The target is a MerR family transcriptional regulator from Acidimicrobiia: MDVLTIGELAREAGVNVETVRYYERRGLIEEPPRSASGYRQYSADDLWRLRFIGRAKQLGFTLREITEIFGSEYRRSPTTILEAARSKLASVEARQQDLVTLRKRLERLVQLCEEGDPGACAALDVVS

The starting binder is an antibody Fv, numbered sequentially along each chain: VH: EVQLVESGGGLVRPGRSLRLSCTVSGFTLSDNDMSWVRQAPGKGLEWISFIRNRRDRETKEYAASVKGRFTISRDDSKNIAYLQMNSLKTEDTAVYYCTRDETVKRPLVNSFYLDVWGQGTTVTVSS VL: DIQMTQSPSSLSASVGDRVTITCRTSQDIGDQVAWYQQKPGKAPKLLIFDADTLHTGVPSRFSGSGSGTVFTLTISSLQPEDFAAYYCQQDEAPLLTFGQGTRLEIK

Predicted structure:
């Protein structure tokens, strides 16, 4: 039932005030109603959103991906989150596979230069 | 016509202070957020500070390189933004630009960019 | 926080050439990239925001593309007034960062 000031919201979420304002300005948090004295009045839902944004950023989600999650008809539905997580995981797995491929090529180059053909070593001839 | 004009640059010794001004015309400063961006000789652009509009209570932020030494402020009645630079170092030598920060409402993520720039004022910090 | 690396650092081209400048980021920033042009001795000028949207008054020979960690600025037919420095900038995070710049020179 209680409302939060921006300072209380930021403290409870573990971010600075400007981070709250930045997300509000970028549209991730709705502009809150103002008190009679003109101060922003944030709700418990705003606190939950801000904590969610923080966790999503730690997992590598972008601002756009986060708003797509919030924009679904079932706003925090397990299905929408699962779809976003699968997409992010696929991206991470693709990058991991590229690194594995690169590591194998470099291992072969080291072996080629240590034990093998000096000409193929100088030519970096390890790409299949 | 929208214009930003910086002034107050000059040659100063390390450890001294300087105040830069950004005079605004063609729009109402009180409705707008403002930034300072600097460019060291032969180098690229570095954002260093912003100040929010009056409705957003003029909140401020600084890059780590200047935090604790620089203070941004504004006088909306005069349409002037300021950058107070204390404890100046040789690495603070740069052209200093003031800019207008613009946010435009969009369906998913609001757009953000620096749409109006002043011509810059040169600060040289040397012995 | 988010580092941006431009390539090439400089490049020479002739009027009429197609030119591409690349900006790579240290993390996924979606489409949160702006591009600026800076002529010698002048202030930067906004060209593109949100990776691919032209700012008002920018000639259509400029275009932007990319998402994630790789972004490009393309000039389809280089004009004499396009010889300048170009900077990318991210706004995914509150602390804005710029690329180190690309200088485009006349051949």
């Amino acid at each position: 039932m209680d409302v939060l000031t921006i300072g209380e919201l930021a403290r409870e979420a573990g971010v600075n005030v400007e981070t709250v304002r930045y997300y509000e300005r970028r549209g991730l948090i709705e502009e809150p109603p103002r008190s009679a004295s003109g101060y922003r009045q944030y709700s418990a839902d705003d606190l939950w959103r801000l904590r969610f944004i923080g966790r999503a950023k730690q997992l590598g989600f972008t601002l756009r991906e986060i708003t797509e999650i919030f924009g679904s008809e079932y706003r925090r539905s397990p299905t929408t989150i699962l779809e976003a997580a699968r997409s992010k995981l696929a991206s991470v797995e693709a990058r991991q596979q590229d690194l594995v491929t690169l590591r194998k090529r470099l291992e072969r180059l080291v072996q080629l230069c240590e034990e093998g053909d000096p000409g193929a070593c100088a030519a970096l001839d390890v790409v299949s | 016509e929208v214009q930003l004009v910086e002034s107050g640059g000059g040659l100063v010794r390390p450890g001294r202070s300087l105040r830069l001004s950004c005079t605004v015309s063609g729009f109402t400063l009180s409705d707008n957020d403002m930034s300072w961006v600097r460019q060291a000789p032969g180098k690229g652009l570095e954002w260093i500070s912003f100040i929010r509009n009056r409705r957003d209570r003029e909140t401020k932020e600084y890059a780590a390189s200047v935090k604790g030494r620089f203070t941004i402020s504004r006088d909306d009645s005069k349409n002037i933004a300021y950058l107070q630079m204390n404890s100046l170092k040789t690495e603070d030598t740069a052209v200093y630009y003031c800019t207008r920060d613009e946010t435009v409402k969009r369906p998913l993520v609001n757009s953000f960019y620096l749409d109006v720039w002043g011509q810059g004022t040169t600060v040289t910090v040397s012995s | 926080d988010i580092q941006m690396t431009q390539s090439p650092s400089s490049l020479s081209a002739s009027v009429g050439d197609r030119v591409t400048i690349t900006c790579r980021t240290s993390q996924d920033i979606g489409d949160q990239v702006a591009w600026y042009q800076q002529k010698p001795g002048k202030a930067p000028k906004l060209l593109i925001f949100d990776a691919d949207t032209l700012h008002t008054g920018v000639p259509s020979r400029f275009s932007g593309s990319g998402s994630g960690t790789v972004f490009t600025l393309t000039i389809s037919s280089l004009q004499p007034e396009d010889f300048a420095a170009y900077y990318c900038q991210q706004d995914e995070a509150p602390l804005l960062t710029f690329g180190q710049g690309t200088r485009l020179e006349i051949k």

The site is largely helical and rich in arginine. One stretch of the target presents Arg21, Tyr22, Arg25 and Arg26, with Arg34 and Arg40 in a following loop; another presents Lys57, Thr62, Leu63 and Arg64. Binder residues are labelled VH or VL, and unlabelled residues belong to the target. All structures and binding effects here are model predictions, not experimental findings. Each trial is compared with the template, the best design so far.

Trial 1 changes VH valine 109 to leucine, and the binder is predicted to end up binding better. Like valine, this CDR-H3 leucine rests against Arg26, Leu63 and Arg64, and its longer reach may fill the space more snugly. VH Leu108 loses contact with Arg64 and its backbone hydrogen bond to Thr67, while VL Asp31 gains packing against Arg64. The variant becomes the template.

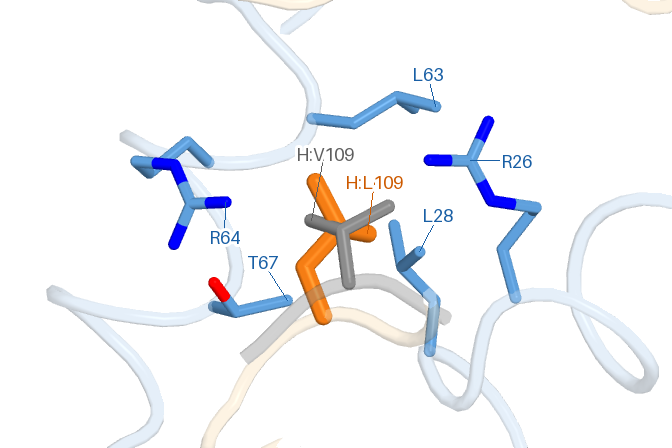
VH valine 109 to leucine beside Arg26, Leu63 and Arg64, with the old side chain gray, the new one orange and target residues blue. In every panel, a dashed line is a polar contact in that particular model; some don't hold up in repeat predictions, and the text doesn't count them.

In trial 2, with VH arginine 55 to tyrosine, VL glycine 30 to serine and VL glutamate 92 to glutamine installed, the binder is expected to prove far inferior. No reliable complex emerges. VH Arg55 and VL Glu92 form salt bridges with Glu31 and Lys57 respectively, which neutral replacements cannot keep, but the mutations cannot be judged separately.

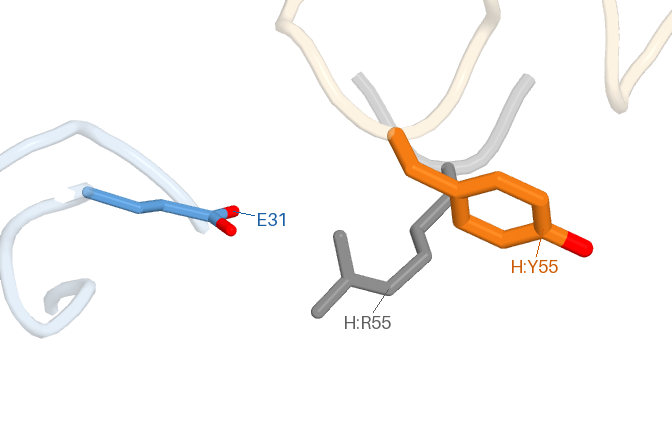
VH arginine 55 to tyrosine near Glu31, overlaid on the template's pose.

In trial 3, with VH aspartate 56 to glutamine, VL aspartate 28 to tyrosine and VL glutamate 92 to valine in place, the modelled binder badly underperforms the template. Its placement is uncertain. The original acids pair with Arg34 and Arg40, with Lys88, and with Lys57, respectively, so lost charge complementarity is a plausible cause.

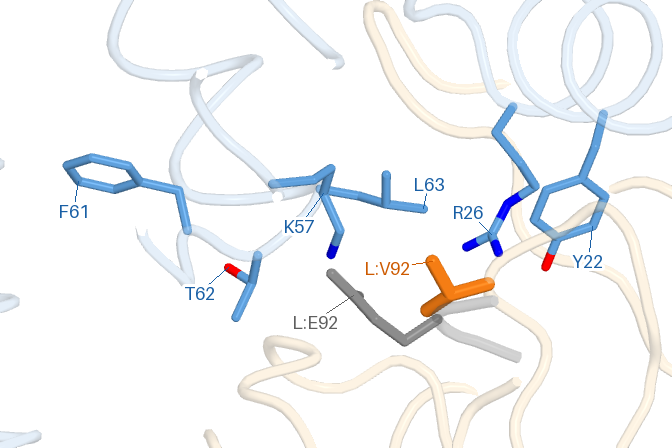
VL glutamate 92 to valine near Lys57, Thr62 and Leu63, overlaid on the template's pose.

Trial 4's variant, VH aspartate 56 to tyrosine with VH leucine 109 to glutamate, shows sharply reduced predicted binding. It finds no convincing position. Tyrosine gives up the salt bridges to Arg34 and Arg40, while glutamate brings charge to a spot beside hydrophobic Leu63. Either could be costly.

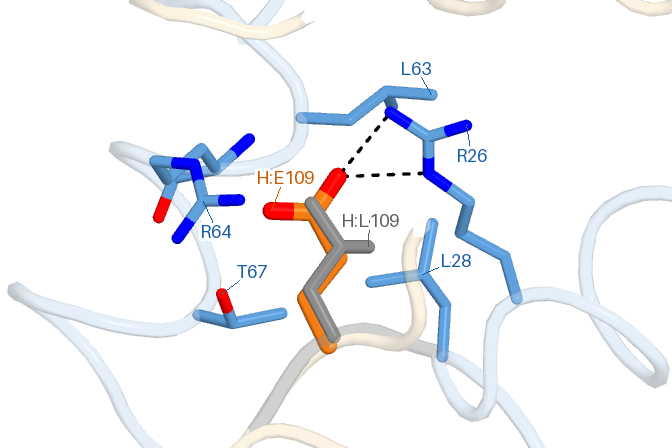
VH leucine 109 to glutamate among Arg26, Leu63 and Arg64.

In trial 5, with VH aspartate 33 to threonine, VH aspartate 56 to isoleucine and VL aspartate 91 to glutamine applied, computed binding is greatly reduced. The model cannot settle on a complex, perhaps because Arg25, Arg34, Arg40 and Arg26 lose acidic partners together.

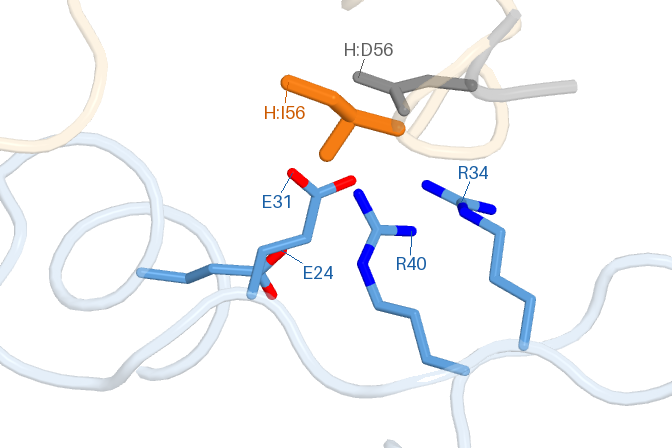
VH aspartate 56 to isoleucine near Arg34 and Arg40, overlaid on the template's pose.

Trial 6, combining VH arginine 57 to serine, VH threonine 59 to glutamate and VH phenylalanine 112 to tyrosine, appears inconsequential for predicted binding. VH position 57 trades a hydrogen bond to the Ser37 backbone for one to Arg34. VH Glu59 lies against Arg21 and pairs with Arg40, and the tyrosine keeps phenylalanine's contacts with Arg25 and Arg26. A new salt bridge evidently guarantees no net gain, and the template stays.

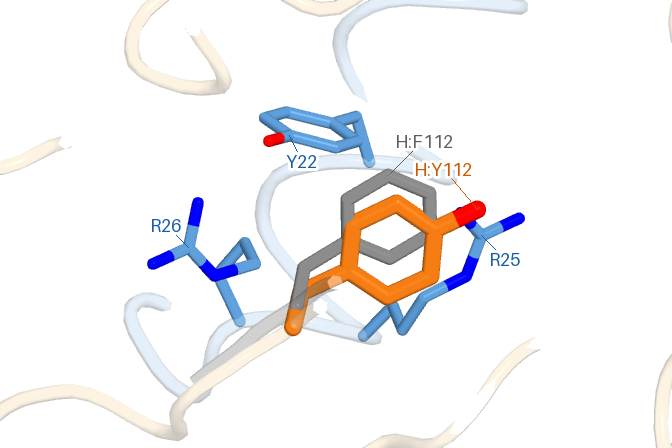
VH phenylalanine 112 to tyrosine beside Arg25 and Arg26.

As for trial 7, VL isoleucine 29 to tyrosine with VL glutamine 32 to tyrosine, the binder is predicted to bind much worse. Its position is unresolved. The isoleucine only grazes Thr62, while the glutamine hydrogen-bonds to Arg26. The rings may crowd CDR-L1 or disrupt that bond.

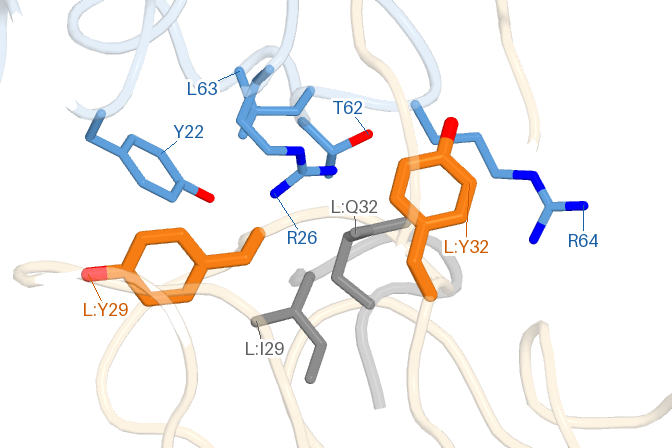
VL isoleucine 29 to tyrosine and VL glutamine 32 to tyrosine near Arg26 and Thr62.

In trial 8, with VH asparagine 110 to glutamine installed, the binder is expected to prove inferior. Glutamine keeps the packing and backbone hydrogen bonds with Arg26 but loses the hydrogen bond to the Arg25 backbone, suggesting that the shorter amide has the appropriate reach. Other contacts shift too, including loss of the salt bridge between VH Asp56 and Arg40.

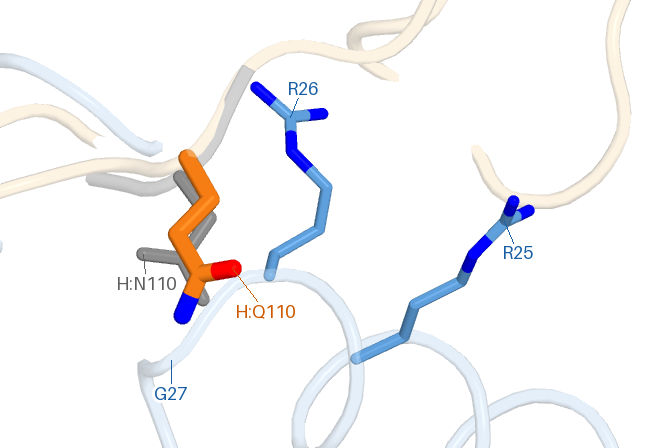
VH asparagine 110 to glutamine beside Arg25 and Arg26.

In trial 9, with VL glycine 30 to isoleucine in place, the modelled binder falls far below the template. No dependable complex forms. Glycine merely brushes Thr62, so its contacts do not explain this. CDR-L1 may need glycine's small size or backbone freedom, which would also fit the serine variant in trial 2.

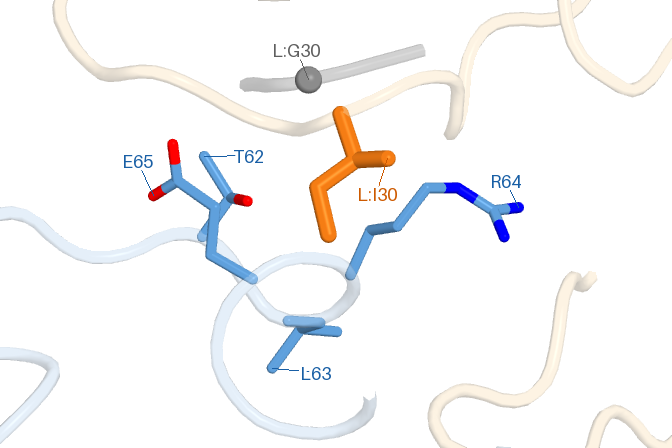
VL glycine 30 to isoleucine near Thr62 and Arg64, overlaid on the template's pose.

Trial 10's variant, VH threonine 103 to arginine, VH leucine 108 to methionine and VL aspartate 31 to tryptophan, shows greatly reduced predicted binding. The new contacts are uncertain. Arginine puts positive charge where threonine hydrogen-bonds to Arg25, tryptophan removes a salt bridge with Arg64, and methionine replaces a leucine lying against Thr67 and Glu68. The charge changes are likely suspects, though neither is isolated.

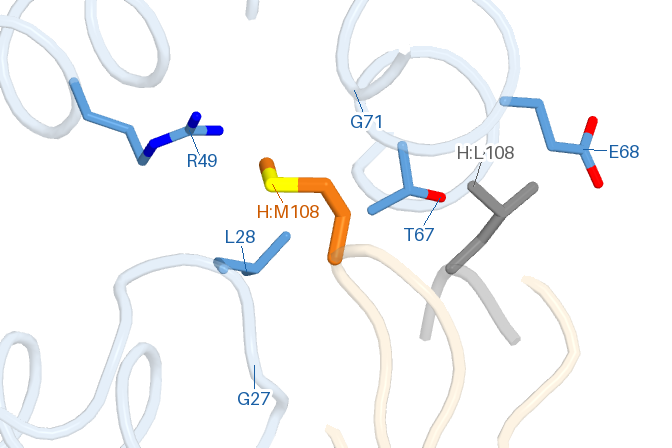
VH leucine 108 to methionine near Thr67 and Glu68.

In trial 11, with VH arginine 52 to glutamate, VH aspartate 56 to serine and VH phenylalanine 112 to glutamate applied, computed binding is enhanced. VH Arg52 sits close to the like charge of Arg25, whereas glutamate forms salt bridges with Arg21 and Arg25. VH Glu112 exchanges aromatic packing for a salt bridge to Arg25. VH Ser56 gives up its salt bridges but makes a backbone hydrogen bond to Arg40, so an acid there is not indispensable. Better charge matching probably explains the gain, and all three mutations enter the template.

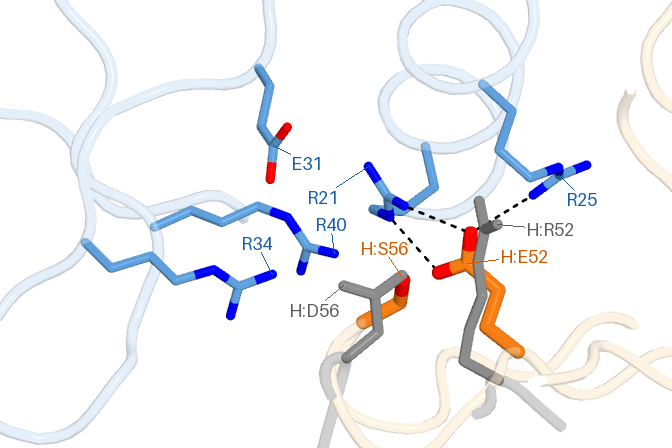
VH arginine 52 to glutamate and VH aspartate 56 to serine near Arg21, Arg25 and Arg40.

Trial 12, combining VH aspartate 33 to glycine, VH glutamate 52 to tyrosine and VH serine 111 to asparagine, appears highly detrimental to predicted binding. The complex is poorly defined. The aspartate now hardly reaches Arg25 and the serine has no lasting contact, which points to the lost salt bridges of VH Glu52, although altered loop shapes could contribute.

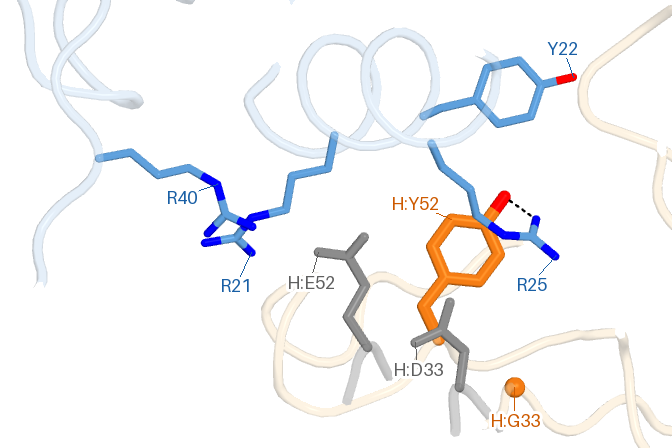
VH glutamate 52 to tyrosine and VH aspartate 33 to glycine near Arg21 and Arg25.

As for trial 13, VH arginine 57 to lysine, VH leucine 109 to phenylalanine and VL proline 94 to glycine, the binder is predicted to bind far worse. It lacks a credible placement. The arginine rests on Tyr39 and the proline on Tyr22. Glycine may loosen CDR-L3, or phenylalanine may overfill the space beside Leu63.

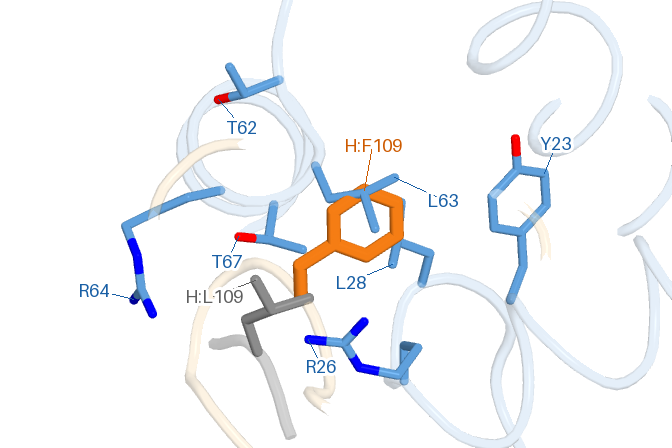
VH leucine 109 to phenylalanine among Arg26, Leu63 and Arg64, overlaid on the template's pose.

In trial 14, with VH phenylalanine 50 to tryptophan installed, the binder is expected to prove markedly inferior. The model cannot place it with confidence. Phenylalanine lies against Arg25, and although tryptophan often stacks well with arginine, its larger ring may not fit here.

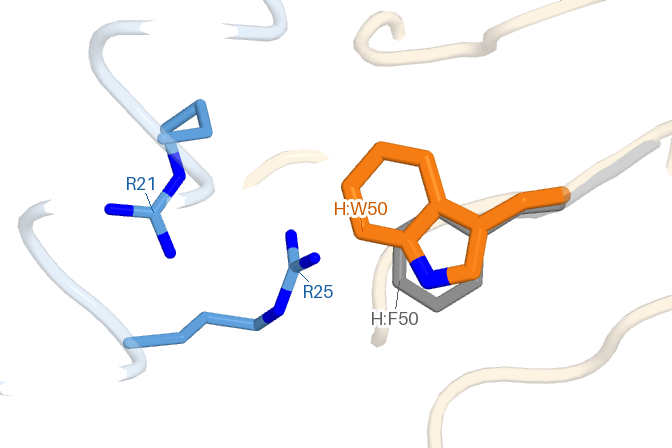
VH phenylalanine 50 to tryptophan near Arg21 and Arg25, overlaid on the template's pose.

In trial 15, with VL aspartate 91 to glutamate in place, the modelled binder severely underperforms the template. No trustworthy arrangement emerges. The aspartate pairs with Arg26 and makes backbone hydrogen bonds to Tyr22 and Arg26. Since the charge is preserved, the extra methylene presumably upsets this geometry.

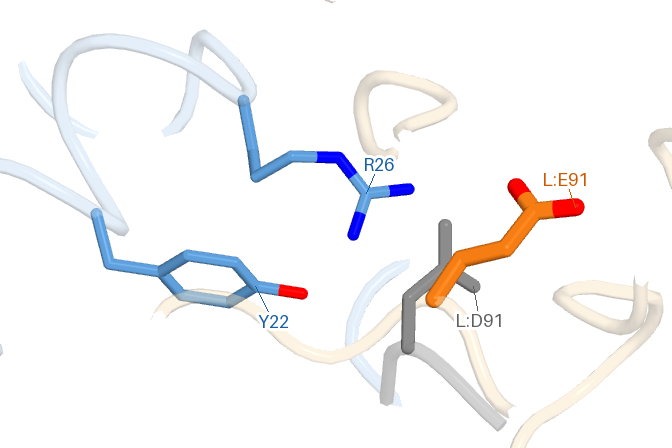
VL aspartate 91 to glutamate near Tyr22 and Arg26, overlaid on the template's pose.

Trial 16's variant, VH serine 56 to aspartate with VH arginine 57 to glycine, shows improved predicted binding. Where serine offers a backbone hydrogen bond to Arg40, the restored aspartate makes salt bridges and backbone hydrogen bonds with both Arg21 and Arg40. Glycine abandons the contact with Tyr39 but removes a positive charge and may help CDR-H2 settle. VH Glu112 loses its salt bridge to Arg25. The pair is kept, with the credit undivided.

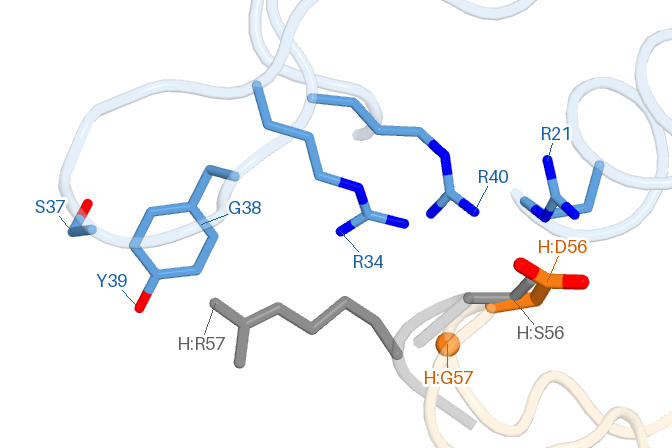
VH serine 56 to aspartate and VH arginine 57 to glycine near Arg21, Tyr39 and Arg40.

This template is the best design overall, with a confidently modelled interface and far better predicted binding than the start. It carries VH Glu52, Gly57, Leu109 and Glu112: VH: EVQLVESGGGLVRPGRSLRLSCTVSGFTLSDNDMSWVRQAPGKGLEWISFIENRRDGETKEYAASVKGRFTISRDDSKNIAYLQMNSLKTEDTAVYYCTRDETVKRPLLNSEYLDVWGQGTTVTVSS VL: DIQMTQSPSSLSASVGDRVTITCRTSQDIGDQVAWYQQKPGKAPKLLIFDADTLHTGVPSRFSGSGSGTVFTLTISSLQPEDFAAYYCQQDEAPLLTFGQGTRLEIK

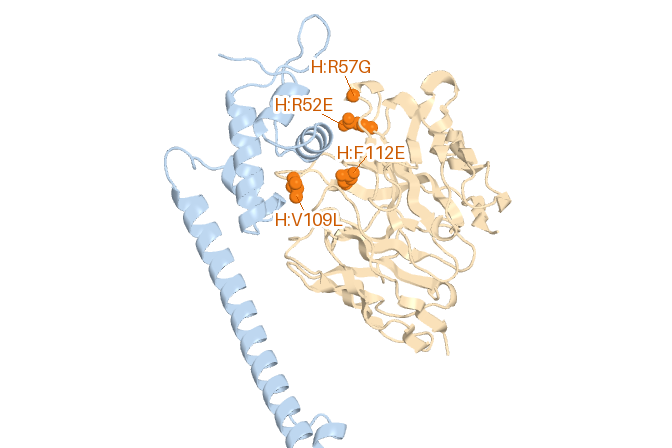
The final complex, with the target pale blue, the binder pale orange and side chains that differ from the start as orange spheres.

For this target, the predictions favor acids facing basic residues: VH Glu52 and Asp56 toward Arg21, Arg25 and Arg40, and VL Asp28, Asp31 and Glu92 toward Lys88, Arg64 and Lys57. Much of this evidence comes from combined mutations. They also favor an aliphatic leucine at VH 109 beside Leu63, and short polar side chains at VH Asn110 and VL Asp91 around Arg26, supported by VL Gln32. VH Phe50 against Arg25 and VL Pro94 against Tyr22 supply packing.

The predictions argue against positive charge near Arg25, stripping several acids at once, and extra bulk at VH 50 or VL 30. At VH 110 and VL 91, even one added methylene is disfavored.